Designing a minibinder against a Leptospira polyketide cyclase

Target, a Leptospira polyketide cyclase: MKKFVVLTLAILSLFNCGNSAQEEKNKKLVLDFYKMALVDHKHREAADLYLSEDYKQHNPTVATGKEAFKEAFDGLFKVMPDASIEIKRALVDGNMVVVHSHLKLDKTSRGFAVVDIFRVEKDKVVEHWDVIQEIPENPKNENTMF

Starting binder: SSSSKMSGAFVREILRLIQASSGRPPSPEEKDLFKRIKELAANDDLDEDESEEVVELLQELAELAKQ

Predicted starting complex, target first:
């Protein structure tokens, strides 16, 4: 009984260490994708490098798929060539990565607080959700949305 | 692949983001642009000419909204 319990705990420890290392890889993968696509405006290249072919989209304004992602950001960056995004923080839990960022439509806008959620499988970004909240002109506190 | 076509749903989302960035009521010119853009984006399958027109209208609207 004691030897079985020690072996079981050792296996769980090794599994837990592997999860932490994989989590850091998942976070890095998503941040590299996010930076290339959205910060550097290289969205078509980033899609080819990082997205799965069937990239599942939960934003109701964009269709599922790698090509739909490419076309959406073709349009956005054509309309808003000075759109910028600043990553504020990222969190990881297993294969889910959350990115909190400041989107500005141009250099003069207050912009939006954005939360993007990504799922990673087999070193590809395979699924996406987001929420976008406008930054008000007259907030009730001085802490910002970041 | 030769040109990007915009979906009507995404056009309406960009329009909503531009509107949310404004702190004032829209001008008569902005209202006319909103109406025309919404007409073009009523269907999700914009063709190449419609996509080019809506991009130009959205660019004009974004410029006016800075004022």
């Amino acid at each position: 009984m004691k030897k079985f319990v020690v072996l079981t705990l050792a296996i769980l420890s090794l599994f837990n260490c592997g999860n932490s290392a994989q989590e850091e890889k998942n976070k890095k993968l998503v941040l590299d994708f996010y930076k290339m696509a959205l910060v550097d405006h290289k969205h078509r290249e980033a899609a080819d490098l990082y997205l799965s072919e069937d990239y599942k989209q939960h934003n109701p304004t964009v269709a599922t798929g790698k090509e739909a992602f490419k076309e959406a950001f073709d349009g956005l960056f054509k309309v808003m060539p000075d759109a910028s995004i600043e990553i504020k923080r990222a969190l990881v839990d297993g294969n889910m990565v959350v990115v909190h960022s400041h989107l500005k439509l141009d250099k003069t806008s207050r912009g939006f607080a954005v939360v993007d959620i990504f799922r990673v499988e087999k070193d590809k970004v395979v699924e996406h959700w987001d929420v976008i909240q406008e930054i008000p002109e007259n907030p009730k506190n001085e802490n910002t949305m970041f | 692949s030769s040109s990007s076509k915009m979906s009507g749903a995404f056009v309406r989302e960009i329009l909503r983001l531009i509107q949310a960035s404004s702190g004032r009521p829209p001008s008569p010119e902005e209202k006319d642009l909103f109406k025309r853009i919404k007409e073009l984006a009523a269907n999700d399958d914009l063709d190449e000419d419609e996509s080019e027109e809506v991009v130009e209208l959205l660019q004009e609207l974004a410029e006016l909204a800075k004022q």

All structures and binding outcomes here are computed predictions, and none has been measured.

1. The starting binder, our current lead, receives S to Y at position 4, A to S at 9, V to M at 55 and L to A at 58. Its S4 hydrogen-bonds to target D74, A9 rests on target T61, V55 meets target K78 and V79, and L58 meets V79. Should this design bind worse? Result: No, it should bind about the same, and the lead stays. Y4 loses the hydrogen bond, S9 and A58 keep their partners, and M55 also reaches target G75. Gains and losses may cancel.

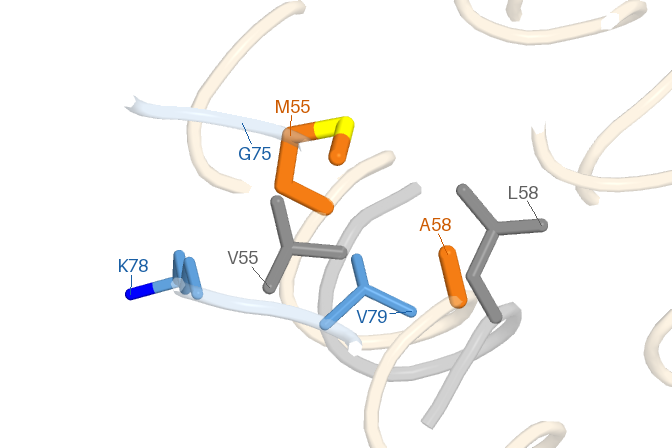
V to M at position 55 and L to A at 58 near target G75, K78 and V79, with old side chains gray, new ones orange and target residues blue. In every panel, a dashed line is a polar contact in that particular model; the text goes by what most predictions agree on, which may be fewer bonds.

2. What would you expect from K to M at position 5, S to F at 21, V to K at 55 and Q to R at 59? Binder K5 grazes target E71, and S21 grazes target L105 and F112. Binder V55 and Q59 lie against target V79, with Q59 also hydrogen-bonding to the target's K78 backbone. Result: Expect much weaker binding, so nothing is kept. The model cannot place this binder reliably. Crowding at 21 or positive charges near target K78 are possible causes.

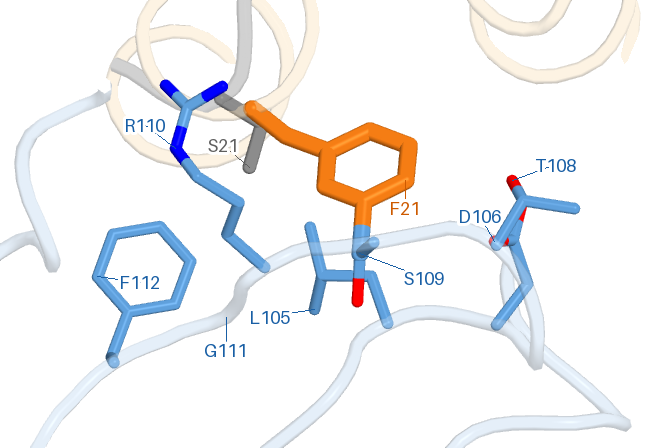
S to F at position 21 beside target L105, S109 and F112.

3. Is binding lost with S to N at position 21, where the serine only brushes target L105 and F112? Result: No, a gain is predicted, and this becomes the current lead. Binder N21 settles against both residues and hydrogen-bonds to target S109 and the backbone of G111. The longer amide probably reaches polar groups in this loop that serine misses.

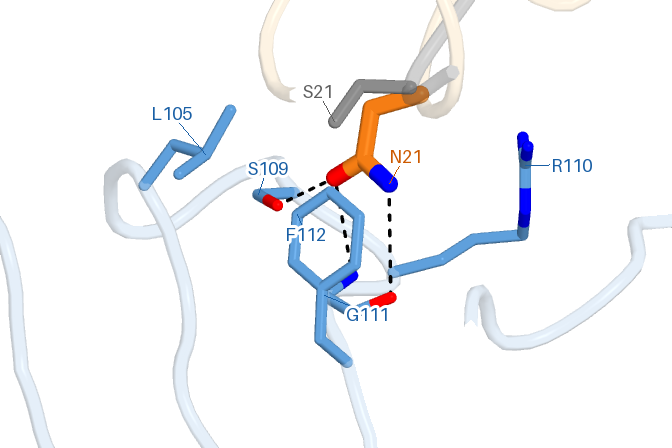
S to N at position 21 among target L105, S109, G111 and F112.

4. Imagine a design with I to L at position 14 and S to T at 27. Binder I14, in the first helix, touches target L76, while S27 sits in a loop with no lasting partner. How would affinity compare? Result: Predicted affinity is comparable, and neither change is kept. Binder L14 touches target L76 and V79, and T27 stays free. This greasy patch seems to accept either isomer.

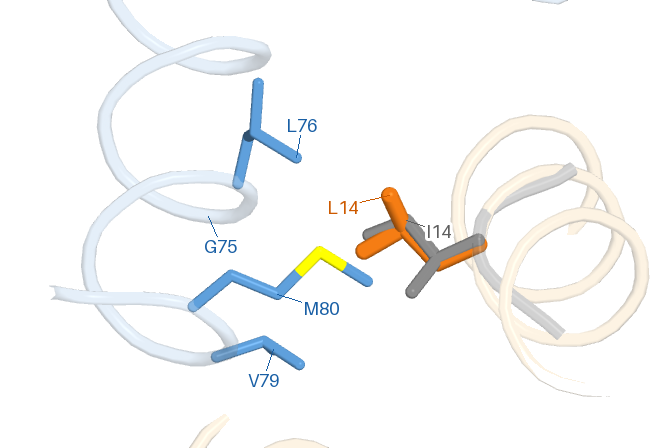
I to L at position 14 near target L76 and V79.

5. How does a design with R to M at position 12 and A to F at 62 bind? Neither old residue holds a stable contact in the current lead. Result: It is predicted to bind more tightly, and both changes carry forward. Binder F62, in the third helix, lies against target M80, L105 and D106, while M12 finds no partner. Covering nonpolar surface with the ring is the likelier explanation, though the changes are not tested apart.

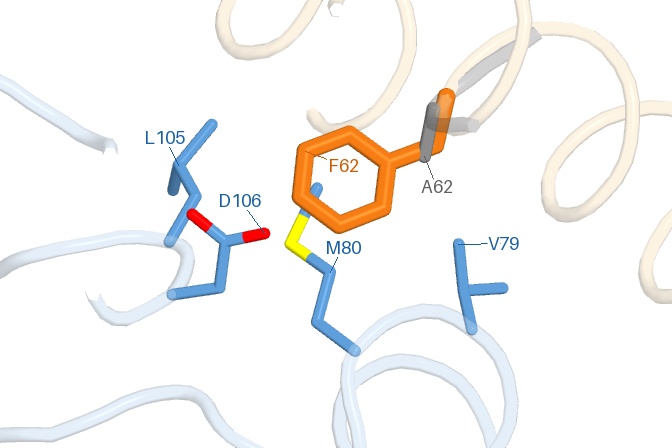
A to F at position 62 beside target M80, L105 and D106.

6. What happens with S to A at position 7, F to M at 10, L to V at 17 and N to K at 21? Binder S7 skims target T61, and F10 contacts target T61, V62, A72 and L76. Binder L17 and N21 share target L105 and F112, and N21 bonds to target S109. Result: Predicted binding deteriorates sharply, and the lead stands. No dependable arrangement of the complex emerges. Altering three well-connected side chains at once may remove too much support.

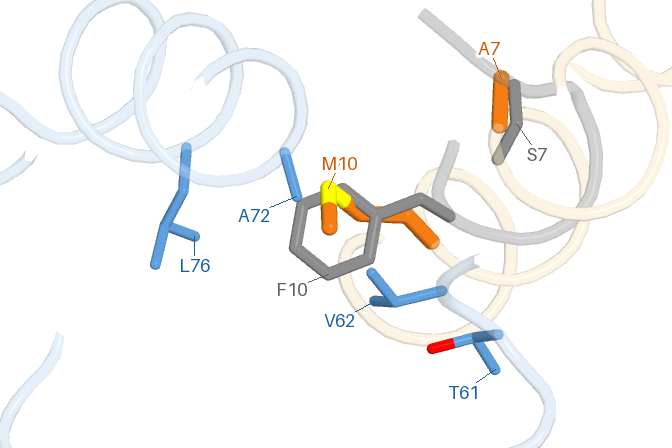
F to M at position 10 and S to A at 7, overlaid on the earlier design's pose near target T61, V62, A72 and L76.

7. Should A to S at position 9 with L to I at 58 bind worse than the current lead? The old residues touch target T61 and V79, respectively. Result: Yes, it should bind far worse, and it is dropped. Binder I58 still meets V79, but S9 hardly reaches T61, and binder S4 loses target D74. Design 1 tolerated S9, so isoleucine's branching may disturb the third helix, although these small contact shifts do not explain so large a drop.

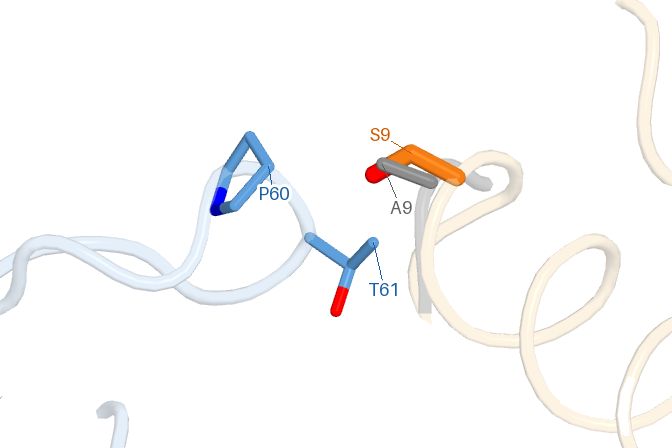
A to S at position 9 next to target P60 and T61.

8. What would you expect from E to Q at position 13 and L to F at 17? Binder E13 leans on target T61, and L17 on target L105 and F112. Result: Expect roughly unchanged binding, with the lead retained. Binder Q13 keeps T61, while F17 adds target L103 and I132. The ring appears to fit, but wider contact brings no evident benefit.

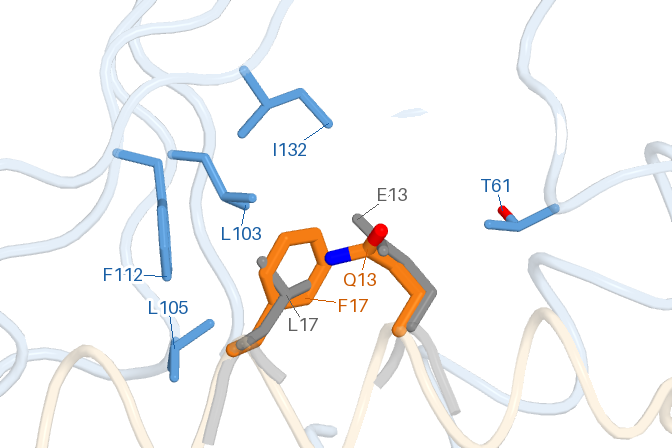
L to F at position 17 and E to Q at 13 near target T61, L103, L105, F112 and I132.

9. Is binding lost with N to S at position 21? The asparagine contacts target L105 and F112 and hydrogen-bonds to target S109. Result: No, it is predicted to be preserved, and the lead keeps N21. Serine loses the hydrogen bond and only skims the loop. This tempers design 3: asparagine's advantage may be modest, or matter less once binder F62 also touches target L105.

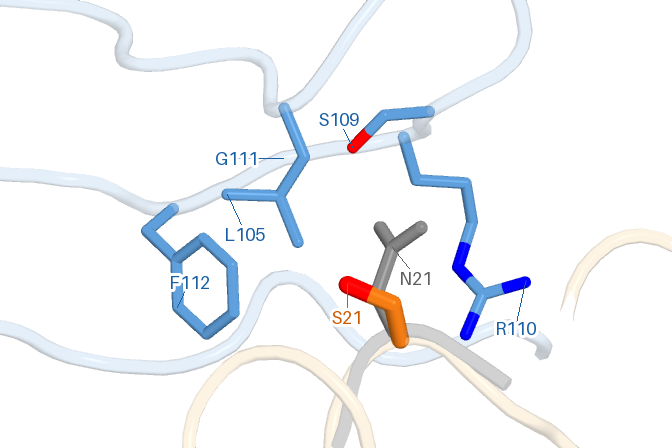
N to S at position 21 beside target L105, S109, R110 and F112.

10. Imagine S to A at position 2, A to I at 9, I to T at 14 and L to M at 17. In that order, the old residues graze target K78, touch T61, touch L76, and touch L105 and F112. How would affinity compare? Result: Predicted affinity is lower, and the changes are discarded. Binder I9 and M17 keep their partners, A2 has none, and T14 makes only glancing contacts. A smaller, polar residue probably covers target L76 poorly, though the other changes may contribute.

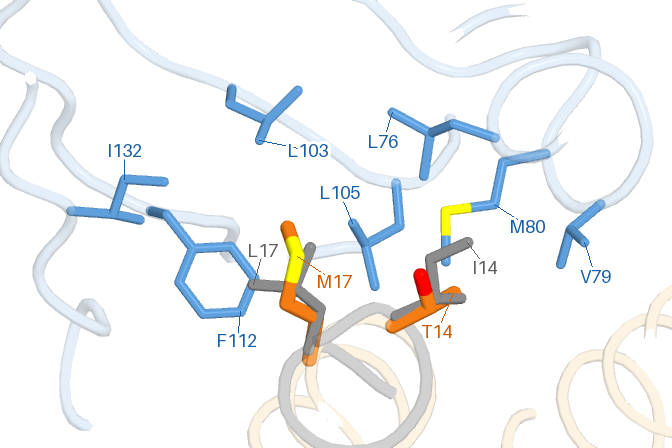
L to M at position 17 and I to T at 14 near target L76, V79, M80, L105 and F112.

11. How does the binder fare with I to Y at position 14, where isoleucine sits against target L76? Result: It is predicted to bind far more weakly and is set aside. Binder Y14 hydrogen-bonds to the backbone of target A72 and L76, but binder S4 loses target D74 and M6 loses target G75. The large ring probably shifts the binder against this helix, costing more than the new bonds return.

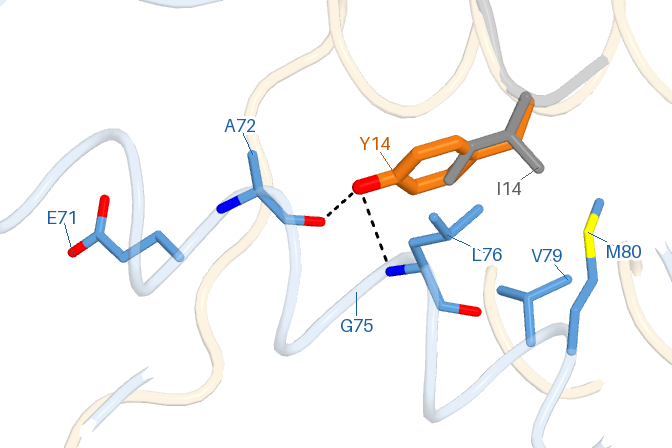
I to Y at position 14 against target A72, G75 and L76.

12. What happens with L to E at position 17 and F to I at 62? Binder L17 covers target L105 and F112, and F62 spans target M80, L105 and D106. Result: Predicted binding deteriorates greatly, so the lead is unchanged. Binder E17 retains only F112, and I62 only M80. Both leave target L105, and placing a charge on nonpolar surface likely adds to the cost.

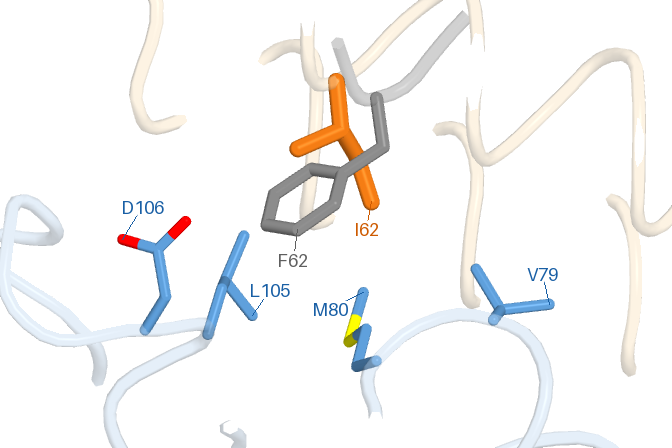
F to I at position 62 near target M80, L105 and D106.

13. Should R to N at position 16, a first-helix site with no regular target partner, make binding worse? Result: No, it should stay about the same, and the change is not adopted. Binder N16 has no partner either, so this position probably contributes little.

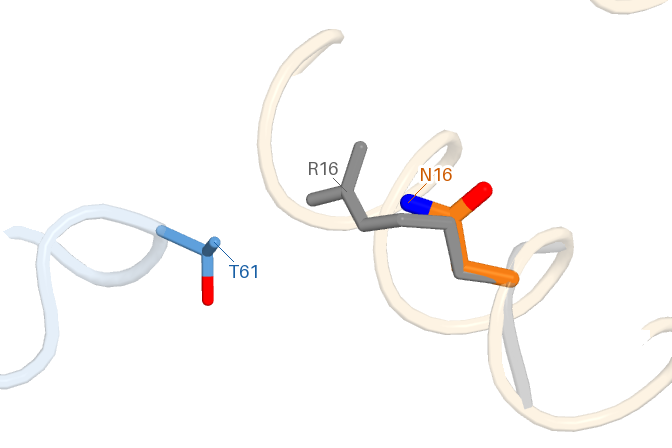
R to N at position 16, with target T61 shown.

14. What would you expect from A to V at position 9 and F to Q at 62? Binder A9 touches target T61, and F62 touches target M80, L105 and D106. Result: Expect weaker binding, and the lead holds. Binder V9 keeps T61, while Q62 trades the ring's contacts for a hydrogen bond to the L105 backbone. That may be a poor exchange, although valine could share the blame.

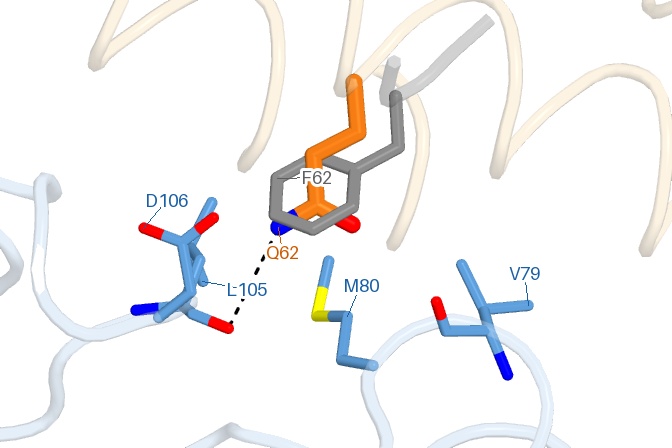
F to Q at position 62 beside target M80, L105 and D106.

15. Is binding lost with S to N at position 2, S to V at 4, E to F at 13 and I to L at 14? Binder S2 brushes target K78, S4 hydrogen-bonds to target D74, E13 touches target T61, and I14 touches target L76. Result: No, a gain is predicted, and all four enter the current lead. Binder F13 bridges target T61 and I132, V4 meets target K78, L14 keeps L76, and N2 is free. Binder K5 also gains target E71. Leucine made little difference in design 4, so added nonpolar contact from F13 or V4 is plausible, though neither is isolated.

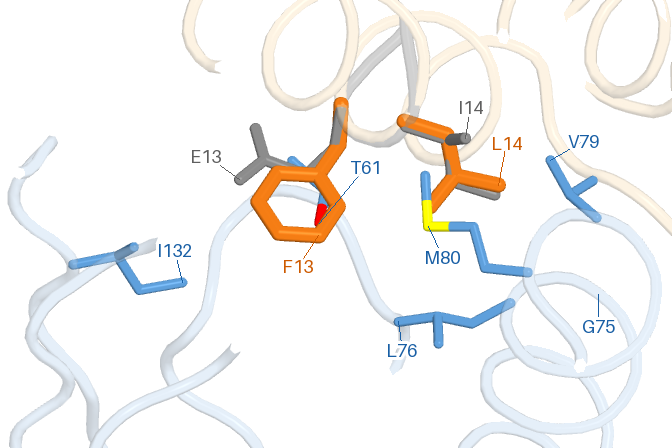
I to L at position 14 and E to F at 13 near target T61, L76 and I132.

16. Imagine F to L at position 10, R to N at 16, L to F at 17 and F to L at 62. Binder F10 contacts target V62, A72 and L76, and R16 grazes target T61. Binder L17 meets target L105 and F112, and F62 meets target M80, L105 and D106. How would affinity compare? Result: Predicted affinity is far lower, and none is kept. Binder F17 spreads wider and N16 is free, but L10 holds only A72 and L62 only L105. Since N16 and F17 were tolerated earlier, the lost rings are the likelier cause.

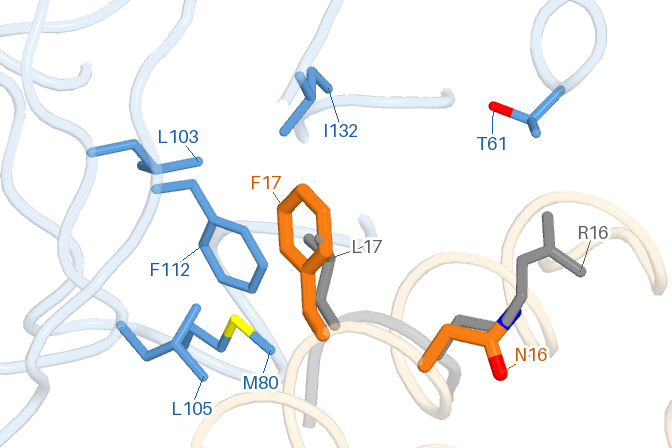
L to F at position 17 and R to N at 16 near target T61, M80, L105, F112 and I132.

17. How does a design with F to V at position 10, L to V at 17, I to W at 18 and N to V at 21 bind? Binder F10 touches target V62, A72 and L76, and I18 touches target M80. Binder L17 and N21 cover target L105 and F112, with N21 bonding to target S109 and G111. Result: It is predicted to bind much more weakly and is dropped. Binder V17 keeps its partners, but V10 retains only A72, V21 only L105, and W18 none. Binder F62 also slips off target L105 and D106. The short valines and bulky tryptophan may together unseat the first helix.

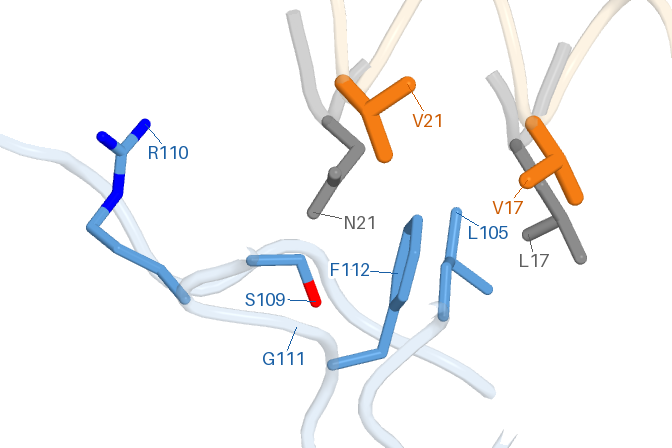
N to V at position 21 and L to V at 17 beside target L105, S109, G111 and F112.

18. What happens with A to L at position 9 and V to Y at 55? Binder A9 rests on target T61, and V55 on target K78 and V79. Result: Predicted binding deteriorates steeply, and the lead remains. Both keep their partners and Y55 adds target G75, but binder K5, M6 and F10 lose target E71, G75 and L76, respectively. Extra bulk at either site may push the binder out of place.

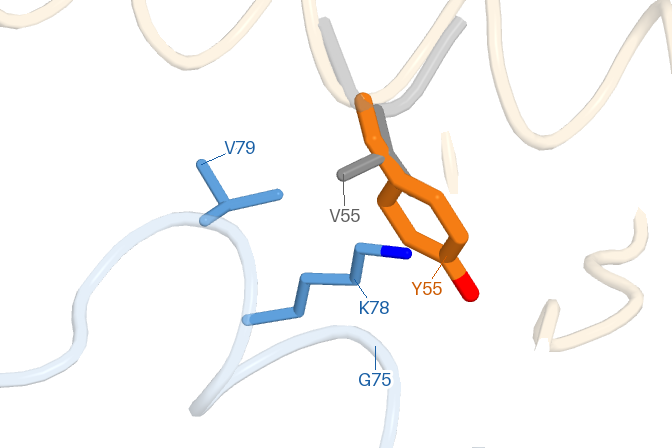
V to Y at position 55 against target G75, K78 and V79.

Design 15 is the best overall, with a confidently modelled interface and far better predicted binding than the start. It carries N2, V4, M12, F13, L14, N21 and F62.

Final binder: SNSVKMSGAFVMFLLRLIQANSGRPPSPEEKDLFKRIKELAANDDLDEDESEEVVELLQELFELAKQ

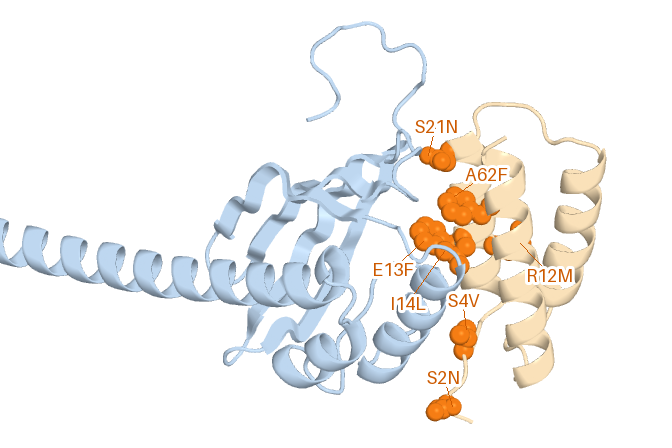
The final complex, with the target pale blue, the binder pale orange and side chains that differ from the start as orange spheres.

The predictions favor a largely nonpolar face built from the binder's first and third helices. They favor phenylalanine at 10 against target V62, A72 and L76, at 62 against target M80, L105 and D106, and tentatively at 13 against target T61 and I132. Between these rings they favor leucine or isoleucine at 14 for target L76, leucine or possibly phenylalanine at 17 for target L105 and F112, and the original I18 for target M80. Binder V55, L58 and Q59 cover target V79. Position 21 suits a small polar residue, with asparagine able to hydrogen-bond to the target's S109 and G111.

The predictions disfavor tyrosine at 14 most directly. Evidence from combined changes also argues against replacing the rings at 10 and 62, large or branched residues at 9, valine or glutamate at 17, isoleucine at 58, bulky residues at 21, and lysine or tyrosine at 55. Added contacts appear to help only when the existing fit is largely preserved.